User: The target is a bacterial protein acetyllysine N-acetyltransferase, and the binder is a nanobody.

Target sequence: MTNKLDKIKSNIVKSAELISKSKKVVLMTGAGISVDSGIPTFQGTEGLWARFGKPKMNAFSEFIKNKDSWWDREINHQRSPYVMELRRAIEKAKPNDAHYAICDIQKLGKINHIITQNIDGLHIESGSKNVIEIHGNRNYLRCVDCENRYRFSSPIFEKPLPCSNCGGVIKYDSVMFGEPIPKLMLKNSKNAIKECDLLIIVGSSSTVRPAAGLSWIAKSDGAKLIEVNINDTKLSSECEIILRGSSTDILPKLYKEISSL

Starting nanobody: QVQLQESGGGLVQPGGSLRLSCAASGTTVGESYMGWYRQAPGKERELVASISPKGLILYAESVEGRFTISRDNVKNTLYLQMNSLKPEDTAMYYCRDFDSGSWGQGTQVTVSS

Backbone model:
């Protein structure tokens, strides 16, 4: 116990020093950062897939093929149990101490961009800036054709009109299984990673594209990696520093160490 | 025939507020899909906000949190409350009835110091 605590404390100090010396720091977050906000993960023994089964990987093509019936099922609350559980959890969730710590570190000028796989909006809600929601945001609709986004503040209870800008197909902004990442979002993510000299990866298994691909691009371009995760990942052996622990335990301590420099 | 008449535009300082009105005839505002668009000089006309007959409201990302669409079905009038106005909100604002495809003549909003 004491030896593990000393190692974690040492690695937090090293991480704070590395962050302070770096010119362009990018943070990448996955589902793990939102667990303490009450949002379930997809993978793992308690994840949605273990409890409800995996969804089919053709969700986007089925949507495009059958968009009217898709919206009919949506407005009549005829979604799978895992979708309904995820939506309820996101509706109740508030930013946790990890989200606020990231915002505080950014206010010190120490994080240039945040790229998140999460659709929960909690980075923005905590006050963070320069947030790239690479899989979209649950509070927006998006046109598939022109990529314009439209904010809604209540559940969608009727089929939206075709895109007001181009007449194209409207869907939730959230990226569906089988859907390519929107072009602008992918471009912004690649630009954020470009010339990054430090990438901090928080609560991500590093297996979901394109986020997994962005981490390898940063590494191949010479960025150092810091990992914050309770578990080993495929990127762990490539990381300069590993902070093994929950996001809500590690990130506030990292903020305090950075702020003391 | 659907007729839409906007009013309430004008000159306002940054941070100020305006309320636009769209008086409608030949259509029922509460039973039609209605919206506000704007067109800045040299730009394409863009949606600002829309409201469906059942009350589904959408806002353009650029006006989130600052603008509020509403309607008065008794007066048959659509409204746009614009708060925290910015110079980039300067545009001609148009009311639209999506069901008929009709547009109003527009009302100018100018935000400058």
């Amino acid at each position: 116990m004491t030896n593990k605590l000393d190692k974690i404390k040492s690695n937090i100090v090293k991480s704070a020093e590395l962050i302070s010396k770096s010119k362009k720091v990018v943070l990448m977050t996955g589902a793990g950062i939102s667990v303490d906000s009450g949002i379930p993960t997809f993978q793992g023994t308690e994840g949605l897939w273990a409890r409800f089964g995996k969804p089919k990987m053709n969700a986007f093509s089925e949507f495009i093929k059958n968009k009217d019936s898709w919206w009919d099922r949506e407005i009549n609350h005829q979604r799978s149990p895992y979708v309904m559980e995820l939506r309820r959890a996101i509706e109740k969730a508030k930013p946790n101490d990890a989200h606020y710590a990231i915002c505080d570190i950014q206010k010190l000028g120490k994080i240039n961009h945040i790229i998140t796989q999460n659709i929960d909006g909690l980075h923005i809600e905590s006050g963070s800036k320069n947030v790239i929601e690479i899989h979209g945001n649950r509070n927006y609709l998006r046109c598939v054709d022109c990529e314009n986004r439209y904010r809604f503040s209540s559940p969608i209870f009727e089929k939206p009109l075709p895109c007001s800008n181009c007449g194209g197909v409207i869907k939730y902004d959230s990226v569906m299984f089988g859907e390519p990442i929107p072009k602008l979002m992918l471009k912004n993510s690649k630009n954020a990673i470009k010339e990054c000299d430090l990438l901090i990866i928080v609560g991500s298994s590093s297996t979901v594209r394109p986020a997994a691909g962005l981490s390898w691009i940063a590494k191949s371009d010479g960025a150092k990696l810091i990992e914050v995760n309770i578990n080993d990942t495929k990127l762990s052996s490539e990381c300069e520093i590993i902070l093994r622990g929950s996001s809500t335990d590690i990130l506030p301590k990292l903020y305090k160490e950075i702020s003391s420099l | 025939q659907v007729q839409l008449q906007e009013s309430g535009g004008g000159l306002v300082q940054p941070g100020g507020s305006l309320r636009l009105s769209c008086a409608a005839s030949g259509t029922t505002v509460g039973e039609s899909y209605m919206g506000w668009y704007r067109q800045a000089p040299g730009k394409e006309r863009e949606l600002v906000a829309s409201i469906s007959p059942k009350g589904l409201i959408l806002y353009a990302e650029s006006v989130e949190g600052r603008f509020t669409i509403s309607r008065d079905n008794v007066k048959n009038t659509l409204y746009l409350q614009m708060n925290s106005l910015k110079p980039e909100d300067t545009a001609m604002y148009y009311c639209r009835d999506f069901d008929s495809g009709s547009w109003g003549q527009g009302t100018q909003v100018t935000v400058s110091s």

Where do they meet?

Expert: The site combines the target's strand residues Y140, L141 and R149 to R151 with loop residues from F152 to S164. Numbering runs sequentially along each chain, without an antibody scheme. Every structure and ranking here is computed; none is measured.

The nanobody's framework residues E61 and E64 form salt bridges with target R149 and R151. In CDR2, Y59 pairs backbone to backbone with target R151, L56 and L58 supply hydrophobic contacts, and S52 hydrogen-bonds to target E158. Binder Y33 and F98 rest against target L161.

User: Call the best design so far the reference. How does S32N/D99N compare with the start?

Expert: It ranks higher and becomes the reference. Neither binder position, 32 in CDR1 or 99 in CDR3, touches the target consistently before or after. The contacts do not explain the gain, and neither replacement can be credited alone.

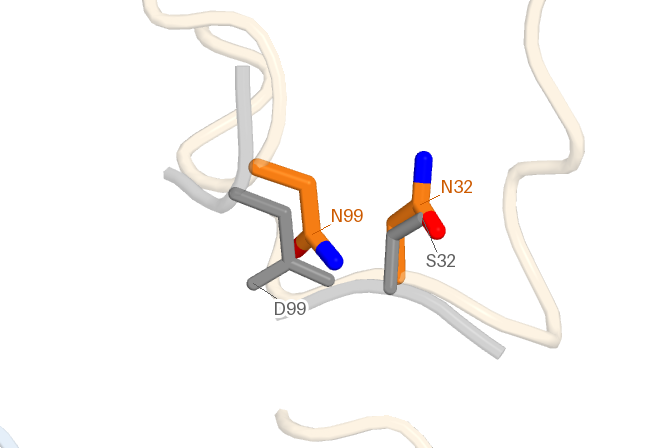
S32N/D99N, with old side chains gray and new ones orange; target residues, blue in close-ups, are too distant to appear here. Throughout, dashed lines are the polar contacts of just the one model drawn; some don't hold up in repeat predictions, and the text doesn't count them.

User: What about S52T in CDR2?

Expert: This mutant ranks lower, so serine stays. Threonine keeps the hydrogen bond to target E158 and presses against that residue, while binder F98 loses contact with target L161. The extra methyl group may be hard to accommodate.

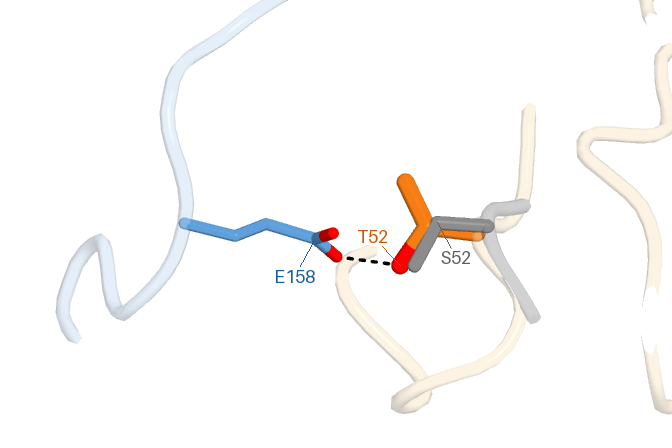
S52T beside target E158.

User: And L56F/L58Y, in the same loop?

Expert: It ranks far lower and is dropped. In the reference, binder L56 lies against target F157 and E158, and binder L58 against target L141 and F152. The mutant cannot be placed reliably, so its contacts are unknown. Rigid rings may fit poorly where the leucines sit, though either replacement could be responsible.

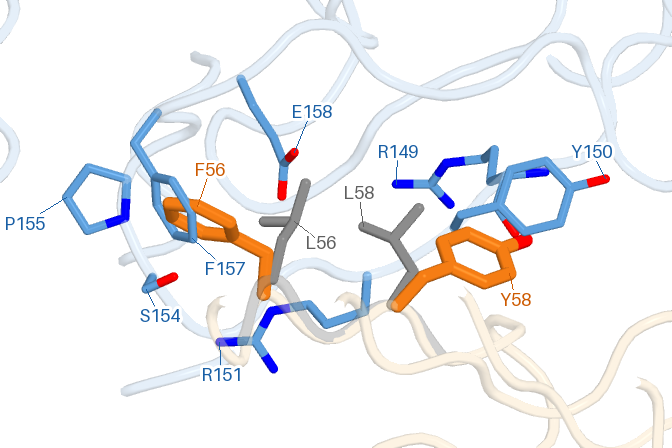
L56F/L58Y laid onto the reference pose, near target R149 to R151, F157 and E158.

User: What does L56G do?

Expert: It also ranks far lower, leaving the reference unchanged. Glycine removes the side chain that meets target F157 and E158, and no dependable arrangement is predicted. Lost hydrophobic contact or a looser CDR2 could account for this.

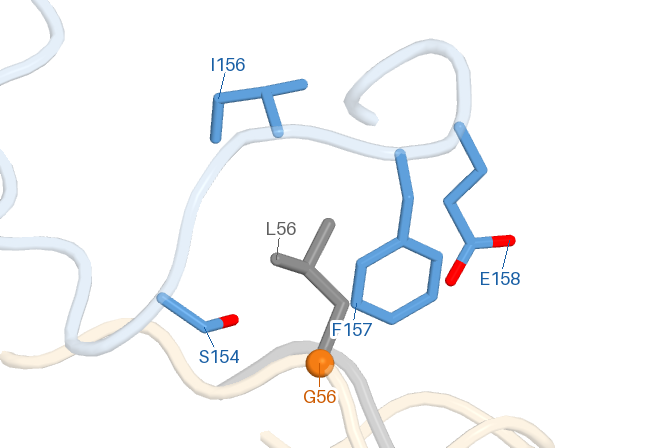
L56G laid onto the reference pose, near target S154, I156, F157 and E158.

User: How does F98E in CDR3 fare?

Expert: It ranks higher and is carried forward. Glutamate touches target L161, as phenylalanine does. The gains appear elsewhere: binder Y33 hydrogen-bonds to the backbone of target K159, binder Y37 meets target S164, and the backbone of binder K54 bonds to target E158. A flexible, polar side chain may let the surrounding interface settle better.

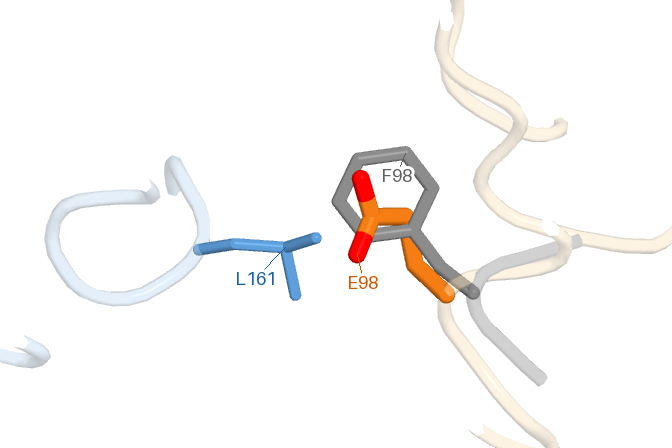
F98E beside target L161.

User: What happens with P53H in CDR2?

Expert: The mutant ranks lower, and proline remains. Either residue only grazes target E158, but the newly gained hydrogen bonds from binder Y33 and K54 disappear, as does contact between binder L56 and target I156. Proline's constrained backbone may help shape the loop in this reference.

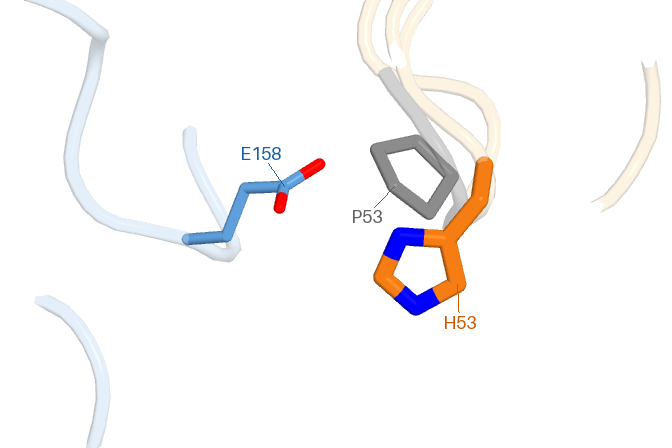
P53H near target E158.

User: And I57N/E98Y?

Expert: That pair ranks far lower and is discarded. In CDR2, I57 only brushes target R151 to S153, whereas N57 makes a backbone-to-backbone hydrogen bond with S153. Binder Y98 still meets target L161, but the contacts gained with F98E vanish. Restoring a ring at 98 may undo that benefit, although the two effects cannot be separated.

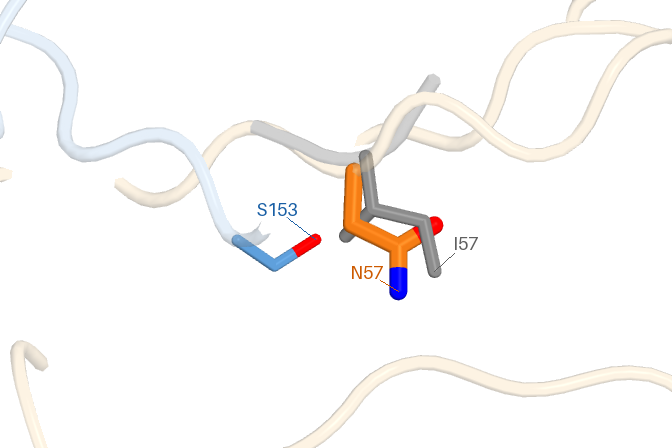
The I57N replacement beside target S153.

User: What about S52G?

Expert: It ranks far higher, making it the new reference. Glycine gives up serine's hydrogen bond and scarcely reaches target E158. However, binder Y33 and P53 now lie against E158, and the backbone of binder G55 hydrogen-bonds to it, while binder K54 and L56 lose contact with target F157. Removing the side chain plausibly lets CDR2 close around the glutamate, whose carboxylate is a good partner for backbone NH groups.

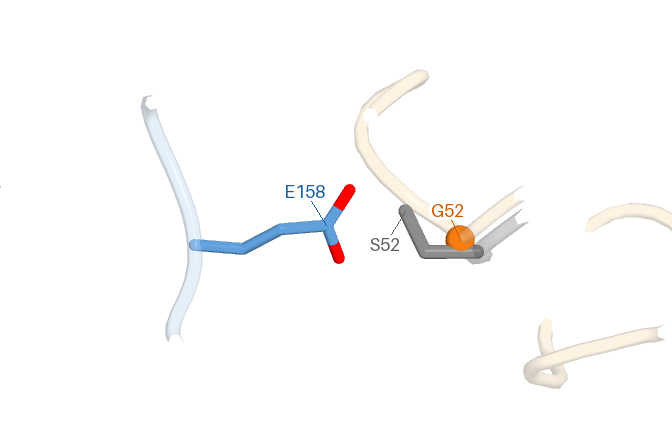
S52G beside target E158.

User: How does Y33F/P53R compare?

Expert: It ranks about the same, so the reference stands. In CDR1, F33 retains tyrosine's contacts with target E158 and L161 but lacks the hydroxyl for bonding to the K159 backbone. Binder R53 trades proline's packing against E158 for a backbone hydrogen bond to it.

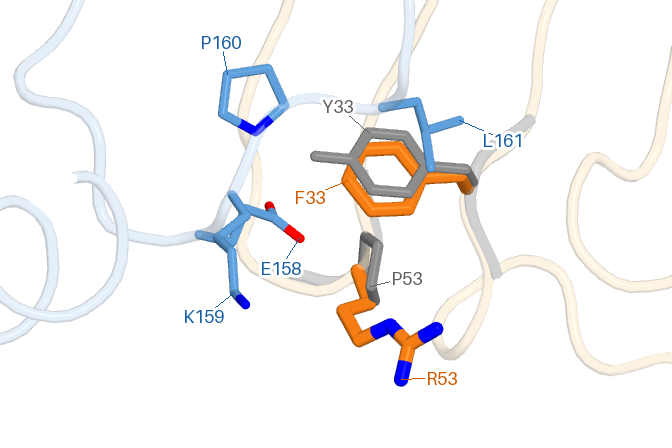
Y33F/P53R with target E158, K159, P160 and L161.

User: What does L56Y do?

Expert: This one ranks far lower, and leucine is kept. Binder L56 now touches target I156, E158 and P160. Tyrosine preserves the backbone hydrogen bond to E158 but swaps the P160 contact for F152, and binder K54 regains target F157. Together with L56G, this suggests that leucine's size and shape matter.

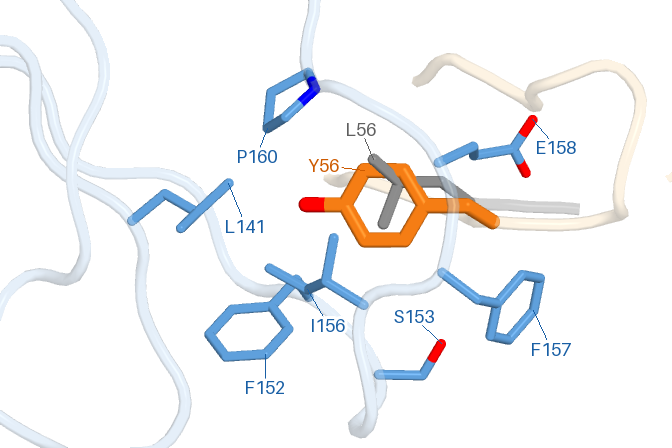
L56Y among target L141, F152, I156, F157, E158 and P160.

User: And G52L?

Expert: It ranks far lower, so glycine stays. Leucine itself makes fuller contact with target E158, but binder Y33 and P53 lose theirs, and Y33 loses its bond to target K159. Binder K54 and L56 return to target F157. The bulk seems to occupy space that E158 needs.

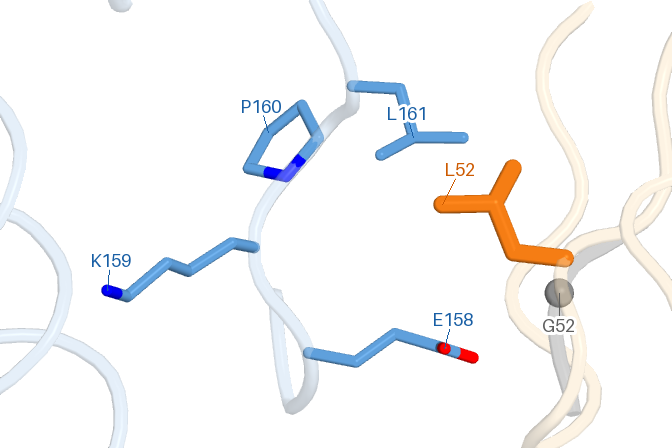
G52L with target E158, K159, P160 and L161.

User: What about Y33I/I57H?

Expert: The pair ranks lower and is not retained. Binder I33 keeps target L161 but loses E158 and the bond to K159, and binder Y37 leaves target S164. Binder H57 turns a glancing contact with target S153 into packing and backbone hydrogen bonding. Losing the ring at 33 may outweigh that gain, but histidine could also carry a cost.

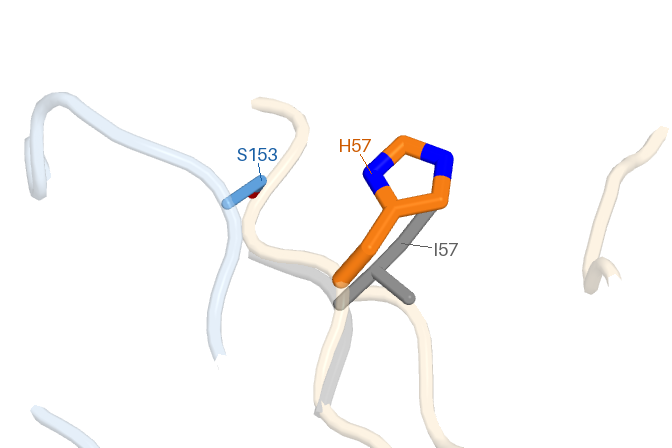
The I57H replacement beside target S153.

User: How does P53K fare?

Expert: It ranks level with the reference, which stays. As with arginine, a backbone hydrogen bond to target E158 takes the place of proline's packing, and no salt bridge appears. Proline therefore looks dispensable with G52 present, whereas the histidine result comes from a design with S52.

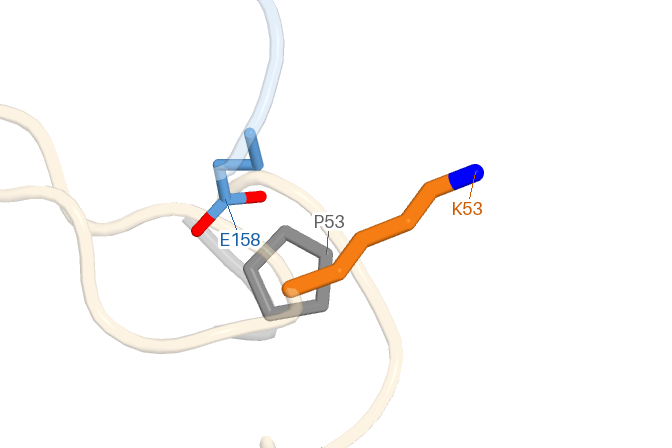
P53K beside target E158.

User: What happens with G52N?

Expert: Asparagine ranks far lower and is dropped. Glycine sits at the edge of contact with target E158, while the mutant has no trustworthy placement to inspect. Crowding is a reasonable inference, since polar and nonpolar side chains alike do worse than glycine here.

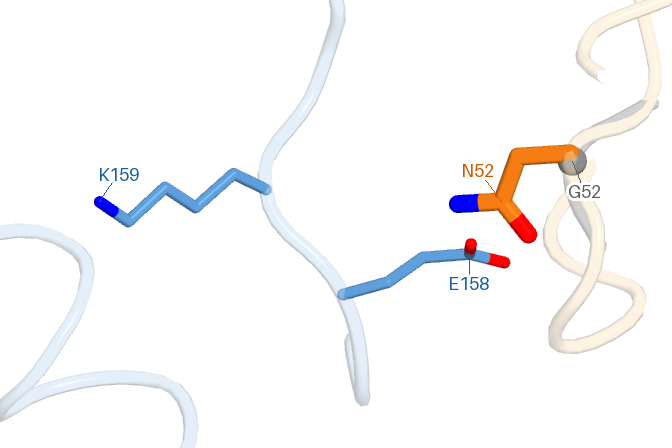
G52N laid onto the reference pose, near target E158 and K159.

User: And G55Y in CDR2?

Expert: The ranking is essentially unchanged, and G55 remains. Tyrosine keeps the backbone hydrogen bond to target E158, and binder K54 picks up target F157. This position apparently works through its backbone and has room for a ring.

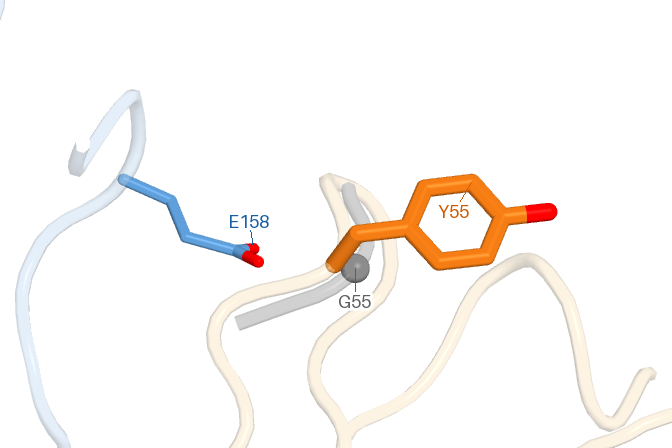
G55Y beside target E158.

User: What does Y33F do alone?

Expert: It ranks about even, so the reference holds. Phenylalanine loses the hydrogen bond to the backbone of target K159 while staying against E158 and L161. The hydroxyl thus seems to add little.

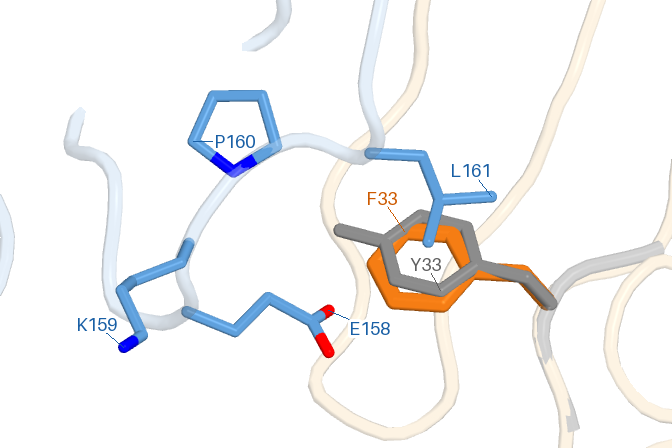
Y33F with target E158, K159, P160 and L161.

User: Which design is best overall?

Expert: The nanobody carrying S32N/S52G/F98E/D99N ranks far higher than the start. Its interface is confidently predicted, though whether it really binds is unknown.

Final sequence: QVQLQESGGGLVQPGGSLRLSCAASGTTVGENYMGWYRQAPGKERELVASIGPKGLILYAESVEGRFTISRDNVKNTLYLQMNSLKPEDTAMYYCRDENSGSWGQGTQVTVSS

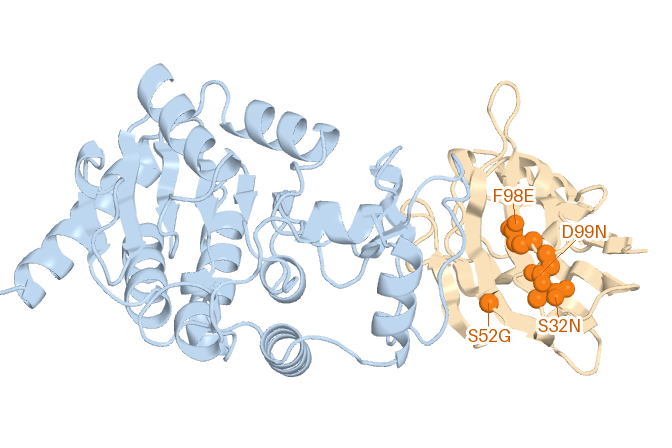
The whole final complex, with the target pale blue, the binder pale orange and the S32N/S52G/F98E/D99N replacements as orange spheres.

User: What does this target want from a binder?

Expert: The predictions favor a CDR2 that wraps target E158 in backbone hydrogen bonds from binder positions 54 to 56, with glycine at 52 leaving room. They favor leucine at 56, against target I156 and P160, and glutamate over phenylalanine at 98, beside target L161. At 33, either tyrosine or phenylalanine serves to span target E158 and L161. With G52 present, position 53 tolerates lysine or arginine, and 55 tolerates tyrosine.

The modelled interface also retains binder L58 against target L141, Y150 and F152, binder L47 and Y37 near target S164, and the backbone pairing of binder Y59 with target R151. Acidic binder E61 and E64 complement target R149 and R151. No single replacement tests these binder positions, so their preferences are less certain.

The predictions argue against side chains at 52 and against glycine or aromatic rings at 56. They also suggest caution with polar residues at 57, a ring at 98 and isoleucine at 33, although much of that evidence comes from paired replacements.